A minibinder against an SCP domain-containing protein from Capnocytophaga

The surface that the binder covered on this Capnocytophaga SCP domain-containing protein centred on a short helix with exposed proline and leucine side chains. A small glycine- and serine-bearing loop lay to one side, and a strand carrying a tryptophan lay to the other. The binder was a 64-residue miniprotein.

Target sequence: MMKKLFFLFLALLSLQCSKSQDSETTGSSSNKMLTLINQQRQKGCNCGSNYFKPVPPVKWNKTIEKVAKAHSDDMLKRNELTHYSKNGQDPGRRLTNAGYKWATWAENVAMGQQNEEEAMKSWLESPLHCANIMNAQVTEVGVARSGKYWTQLFAAPYP

Starting binder sequence: MTKEEKKEMEEEILEKMIEKAEEILEENEDEDDEDGQFFGEVETDHGTYPFQTPKSGELTIIMI

The two are predicted to dock like this:
Amino acid sequence: MMKKLFFLFLALLSLQCSKSQDSETTGSSSNKMLTLINQQRQKGCNCGSNYFKPVPPVKWNKTIEKVAKAHSDDMLKRNELTHYSKNGQDPGRRLTNAGYKWATWAENVAMGQQNEEEAMKSWLESPLHCANIMNAQVTEVGVARSGKYWTQLFAAPYP
Amino acid sequence: MTKEEKKEMEEEILEKMIEKAEEILEENEDEDDEDGQFFGEVETDHGTYPFQTPKSGELTIIMI
């Protein structure tokens, strides 16, 4: 019963978001990445052998994007693929330090993919990264690249 | 490690996280804090992996 109501609201929100964004920023890297993420979230995904049903779209967040950029910069500077900053901070601490009060978060990183489509394909082919993309508890995202390093950071604000 | 071996390892970790999250939620269904978050971890041949799961949701949150 609640799943039917939730599905109806999701469909309406998707239509509004699609109309607004399709007309404005076709060439934008952030718009392309958000579109790829929400296309997958809308369809559902098999993360390995585990099916993840469709979930609501996420919204782009500029603070999360800046945190993701800083982390990609840090990975490039240290030539290291990691979820941890130089000072040992995890993604949640990085979000807190940027003034984002989170209830939850999930992070994917990558190295070497040449564009948004390749990064998304690589993450979706990894069961753990795929599960992060299909995470039902997150509502916002920011993605950034620095050199060969990518950071895709999802979060939900604390109420 | 090969690409296939890594994918199999990640799938095992994910499946164990889902199972452990369900156990945690069943063990704590009596608690009144519906907005609460539970922390867990899974032990595998490749290490110990932490995760987080909300009490109110049917879905598992994966921290990587």
């Amino acid at each position: 019963m609640m799943k039917k109501l939730f599905f109806l609201f999701l469909a309406l929100l998707s239509l509004q978001c699609s109309k607004s964004q399709d007309s404005e920023t076709t060439g934008s890297s952030s718009n392309k990445m958000l579109t790829l993420i929400n296309q997958q979230r809308q369809k559902g995904c098999n993360c390995g052998s585990n099916y993840f049903k469709p979930v609501p779209p996420v919204k782009w967040n500029k603070t999360i994007e800046k945190v993701a950029k800083a982390h990609s910069d840090d990975m490039l500077k240290r030539n290291e693929l990691t979820h941890y900053s130089k000072n040992g901070q995890d993604p949640g601490r990085r979000l807190t330090n940027a003034g984002y009060k989170w209830a939850t978060w999930a992070e994917n990183v990558a190295m070497g993919q040449q564009n948004e489509e390749e990064a998304m394909k690589s993450w979706l082919e990894s069961p753990l990264h795929c599960a992060n993309i299909m995470n039902a508890q997150v509502t916002e995202v920011g993605v950034a690249r620095s050199g060969k390093y990518w950071t895709q950071l999802f979060a939900a604000p604390y109420p | 490690m090969t690409k296939e071996e890594k994918k199999e390892m990640e799938e095992e970790i994910l499946e164990k996280m889902i199972e452990k999250a369900e156990e945690i939620l069943e063990e704590n269904e009596d608690e009144d804090d519906e907005d609460g978050q539970f922390f867990g971890e899974v032990e595998t041949d490749h290490g110990t992996y932490p995760f987080q799961t909300p009490k109110s949701g049917e879905l598992t949150i994966i921290m990587i």

At the start, the binder's first helix lay across target P127 and L128 and reached the loop at target G48 and S49. The binder's C-terminal tail touched target W105, L128 and H129. All structures and changes in binding described here were computed predictions, and none was measured in the lab. Each mutant was made from the best design so far and compared with it.

The first mutant was E11->N, in the binder's first helix. E11 had packed on target G48 and S49 and hydrogen-bonded to S49, including its backbone. The mutant was predicted to bind better, and N11 was carried forward. Asparagine kept the hydrogen bonds and packed on target G48 and P127, while binder L14 gained contact with target C47. A shorter, uncharged side chain probably fitted against this loop at less cost than a carboxylate, which is hard to strip of water.

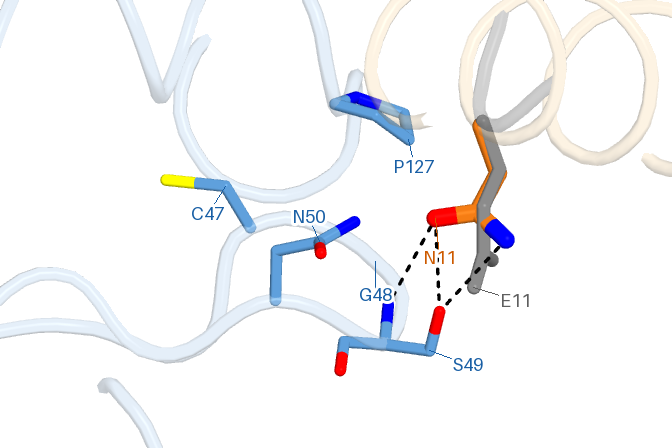
Binder E11->N is shown by target G48, S49 and P127, with the old side chain in gray, the new one in orange and target residues in blue. Dashes in these pictures mark polar contacts in a single prediction; a bond that most other predictions lack is treated as absent in the text.

Next came N11->H/E15->T/S56->Y/I64->Y. Binder N11 and E15 both hydrogen-bonded to target S49, S56 grazed target Q137, and I64 rested on target L128 and H129. The result was a large predicted loss, with no reliable placement of the binder. Changing both partners of S49 may have disrupted that polar patch, but either tyrosine could also have been responsible.

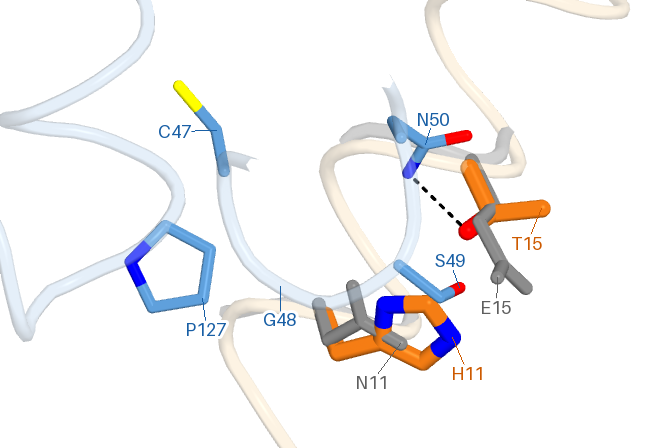
Binder N11->H and E15->T are shown beside target G48, S49, N50 and P127.

N11->Y/L14->I changed the asparagine at the target loop together with a leucine that nestled among target C47, F52, P127, L128 and A131. This pair was predicted to bind far worse, and the binding mode became uncertain. Tyrosine may have been too large for the space by the loop, and isoleucine, which branches close to the backbone, may have fitted the leucine's pocket poorly. The two effects could not be separated.

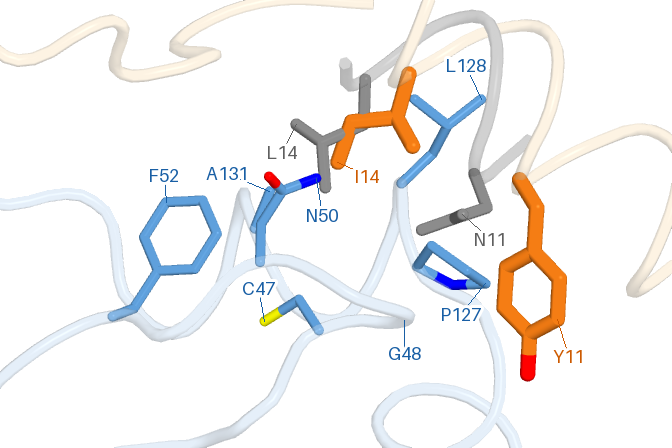
Binder L14->I and N11->Y are shown among target C47, G48, F52, P127, L128 and A131.

I13->W replaced a first-helix residue that leaned on target L128. The mutation was predicted to be deleterious. Tryptophan still packed on L128, and binder M17 now did too, so the contacts did not explain the loss. The larger ring found no new partner on the target.

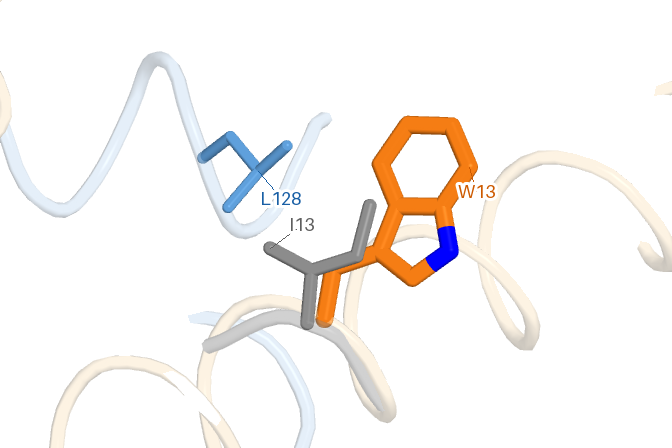
Binder I13->W is shown against target L128.

E10->D shortened an acidic side chain. Binder E10 had packed on target P127 and L128 and hydrogen-bonded to target S126 and the backbone of L128. The mutant was predicted to bind worse. Aspartate kept the packing and the bond to S126 but lost the backbone bond, and a new hydrogen bond from binder T60 to target N135 did not compensate. Backbone NH groups at the start of a helix are good partners for a carboxylate, and glutamate's extra length was probably needed to reach one.

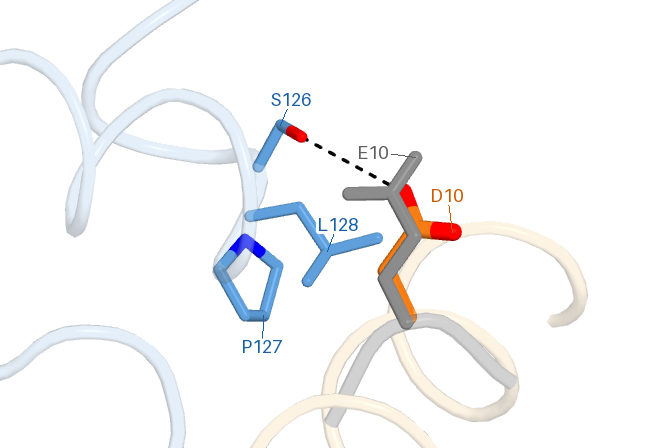
Binder E10->D is shown next to target S126, P127 and L128.

In L14->F/I62->V, the leucine in the pocket between target F52 and the target helix changed along with a tail residue that brushed target E107 and N132. A large predicted loss followed, and no dependable complex emerged. L14 had much more contact to lose and was the likelier cause, though this mutant alone could not show it.

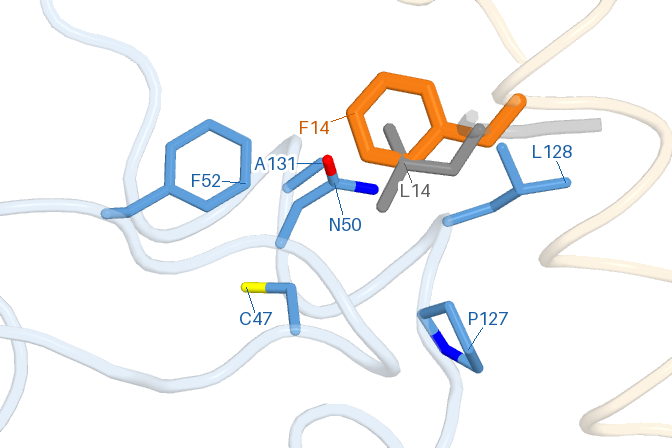
Binder L14->F is shown with target C47, N50, F52, P127, L128 and A131.

L14->F was then made alone, at the same site against target C47, F52, P127, L128 and A131. It too was predicted to bind far worse, again without a trustworthy placement. Phenylalanine was therefore sufficient for a loss of that size. Both side chains are hydrophobic, so the likely problem was shape, with a rigid ring unable to fit where leucine did.

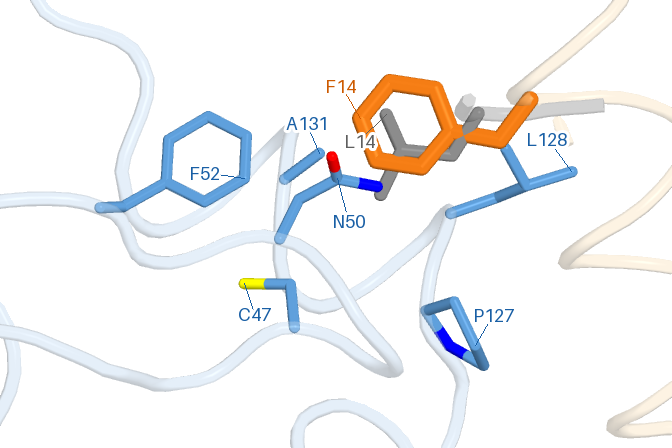
The single binder mutation L14->F is shown near target F52, P127, L128 and A131.

The next mutant was E10->D/E58->Q/I61->Y/I62->Q. Binder E10 held the start of the target helix, and E58 formed a salt bridge with target K53 and packed on target A136. Binder I61 lightly touched target W105 and N135, as I62 did target E107 and N132. The combination was predicted to be strongly deleterious and left the binder's position unresolved. D10 alone had cost less, so the other mutations probably added to the damage, perhaps by removing the charge that paired with K53 or by disturbing the binder's third strand.

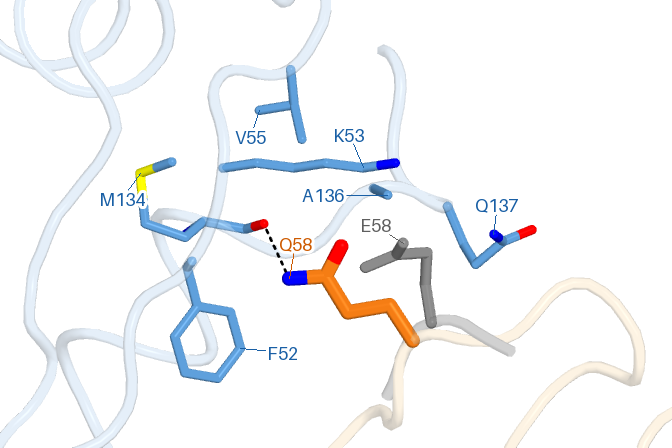
Binder E58->Q is shown near target K53, A136 and Q137.

I18->F/D35->Y/Q37->N/I61->V touched three parts of the binder. In the first helix, I18 packed on target N50. In a loop, D35 had no persistent partner and Q37 skimmed target Q137, and in the third strand I61 had only its light contacts with target W105 and N135. This mutant gave a predicted gain and became the best design so far.

F18 reached target F52 as well as N50, Y35 packed on target P159, and N37 hydrogen-bonded to the backbone of target A103. V61 packed on target L128 and N132, and its backbone hydrogen-bonded to N132. Binder L14 exchanged target C47 for N50. The added aromatic packing and a closer-seated strand were both plausible contributors, but no single mutation could be credited.

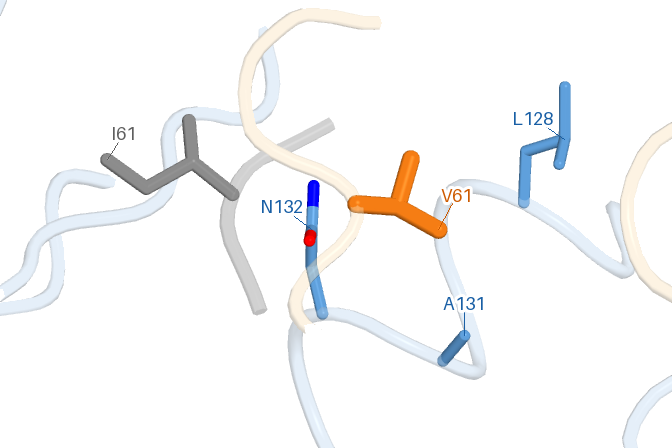
Binder I61->V is shown by target L128, A131 and N132, with the old binder laid onto the new pose.

E15->Q/G57->L altered a hydrogen-bond partner of target S49 and a third-strand glycine that lay just within reach of target Q137. The predicted loss was large. Q15 bonded to target N50 instead of S49, L57 made no lasting contact, and binder N37 lost its bond to target A103. Glycine allows backbone shapes that leucine disfavors, so the binder's fold may have been strained, although the shifted hydrogen bond could also have mattered.

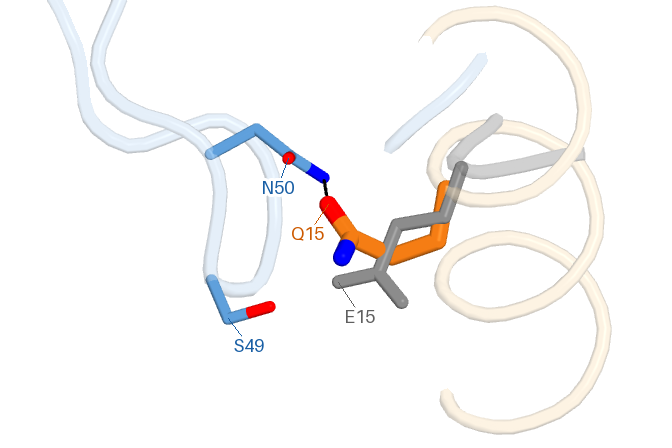
Binder E15->Q is shown beside target S49 and N50.

V61->L enlarged the strand residue that sat on target L128 and N132 and made a backbone hydrogen bond to N132. This was predicted to be deleterious. Leucine lost those contacts and packed on target T104 instead. Isoleucine had also made little contact here, which suggested that the smaller valine let the strand settle against the target helix.

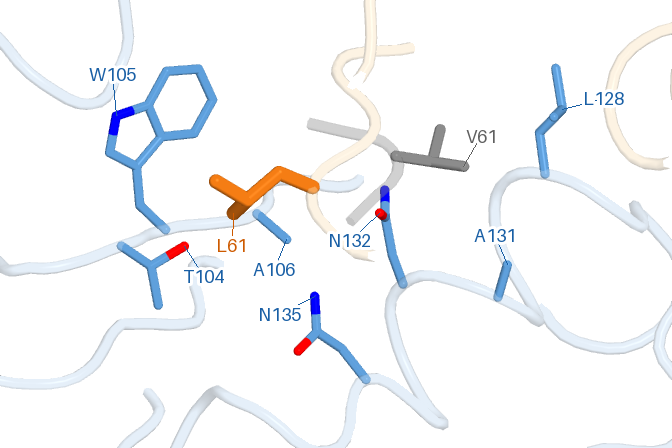
Binder V61->L is shown among target T104, W105, L128 and N132.

K7->Q/N11->E changed a lysine resting on target P127 and restored the original glutamate in place of the asparagine at target G48 and S49. The pair was predicted to bind worse. Q7 kept the packing and added a hydrogen bond to the backbone of target E125, and E11 still bonded to S49. Binder E10 and N37 gained contacts with target S126 and T104, respectively, but binder E15 lost its bond to S49 and F18 left target N50. The outcome agreed with the earlier preference for asparagine at position 11, though Q7 may have contributed.

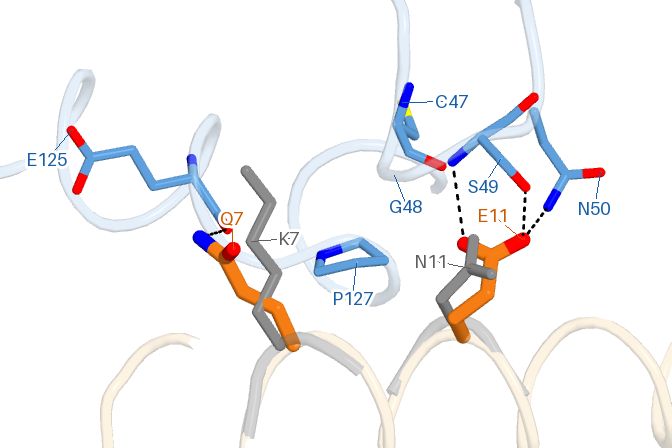
Binder N11->E and K7->Q are shown with target G48, S49, E125 and P127.

E10->W put an aromatic ring in place of the glutamate that bonded to target S126 and the L128 backbone. The mutant was predicted to bind much worse, and no clear binding mode remained. Tryptophan cannot accept hydrogen bonds as a carboxylate does, and its bulk may have crowded the site. Together with the aspartate result, this suggested that both the chemistry and the reach of glutamate mattered.

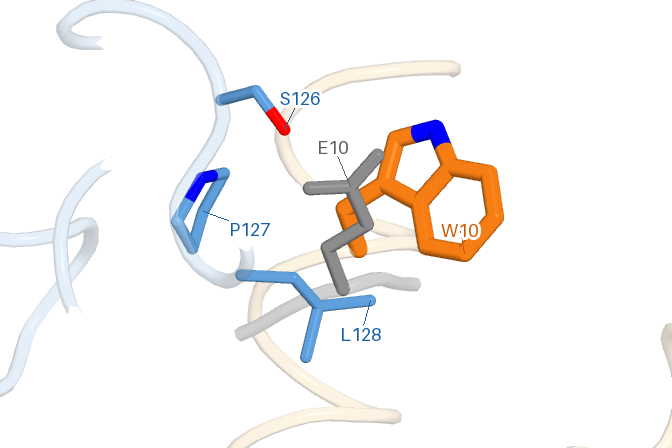
Binder E10->W is shown at target S126, P127 and L128.

Then came K7->E/F18->W/E58->D/I62->V. Binder K7 lay on target P127, F18 lay on target N50 and F52, and E58 now only grazed target A136 and Q137. Binder I62 packed on target W105 and formed a backbone-to-backbone hydrogen bond with target E107. The set brought a large predicted loss and no credible docked structure. A new negative charge near target E125 or an oversized ring at position 18 could have been the cause, but neither was tested alone.

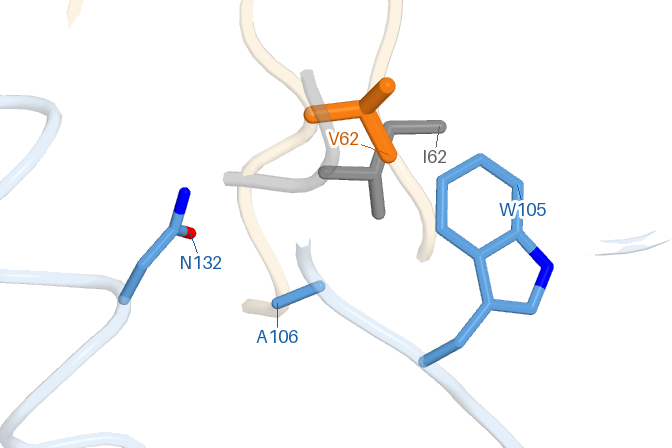
Binder I62->V is shown near target W105, A106 and N132.

P54->S/M63->K changed a proline in the binder's second strand, which packed on target Q137, and a tail methionine that packed on target H83, P91 and W105. This mutant was predicted to bind far better, and both mutations were kept. S54 still touched Q137, while K63 retained only H83. Binder N37 traded its bond to target A103 for bonds to target T104 and Q137, and binder E10 added packing on target S126. The contacts did not readily explain so large a gain. Serine may have relaxed the strand by restoring a backbone NH, or lysine may have suited the nearby acidic target residues D90 and E107, although no salt bridge appeared.

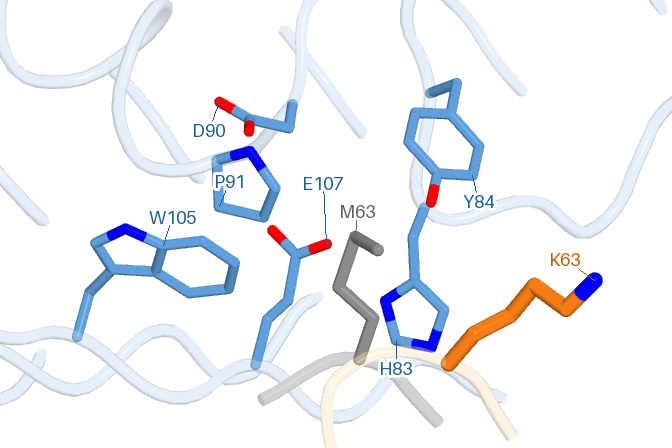
Binder M63->K is shown among target H83, Y84, D90, P91, W105 and E107.

S56->E/I64->P changed a loop serine with no stable target contact and the binder's terminal residue, which packed on target L128 and H129 and made a backbone hydrogen bond to target H83. The pair was predicted to be beneficial and was retained. E56 remained without a steady partner. P64 lost the hydrogen bond but packed on H83 as well as L128 and H129. Proline may have stiffened the tail in a shape that fitted this patch, though an indirect effect of E56 could not be excluded.

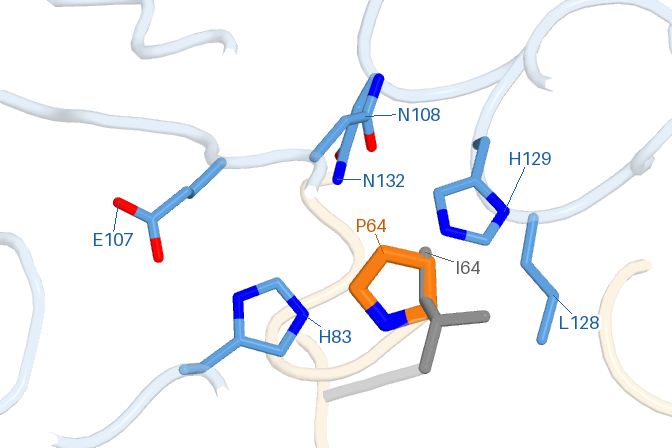
Binder I64->P is shown against target H83, L128 and H129.

That mutant was the best design overall. It carried E11->N/I18->F/D35->Y/Q37->N/P54->S/S56->E/I61->V/M63->K/I64->P, had a confidently modelled interface, and was predicted to bind far better than the starting design.

Final binder sequence: MTKEEKKEMENEILEKMFEKAEEILEENEDEDDEYGNFFGEVETDHGTYPFQTSKEGELTVIKP

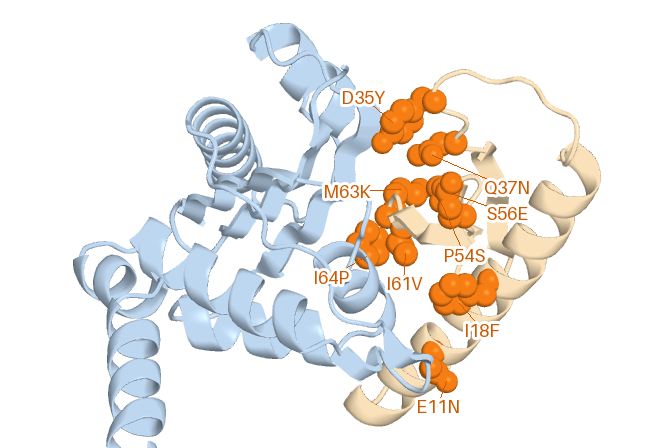
The final complex is shown with the target in pale blue, the binder in pale orange and the side chains that differ from the start as orange spheres.

The predictions favored a binder that surrounded target P127 and L128 with closely fitting side chains. The clearest preferences, each backed by a single mutation, were at five binder positions. Position 10 favored glutamate, reaching target S126 and the L128 backbone, and position 11 favored a small neutral amide against target G48 and S49. Position 14 favored leucine in the pocket by target F52 and A131. Isoleucine at 13 and valine at 61 were preferred to larger residues against target L128.

Other features were supported only in combination. These were binder E15 at target S49, F18 on target N50 and F52, N37 and S54 at target Q137, and a tail ending in K63 and P64 by target H83, Y84 and H129. The predictions argued against aromatic rings at binder positions 10, 13 and 14 and, less certainly, at 11. They also disfavored shortening E10 or lengthening V61. Around the target helix, side chains of the proper length and shape fared better than added bulk.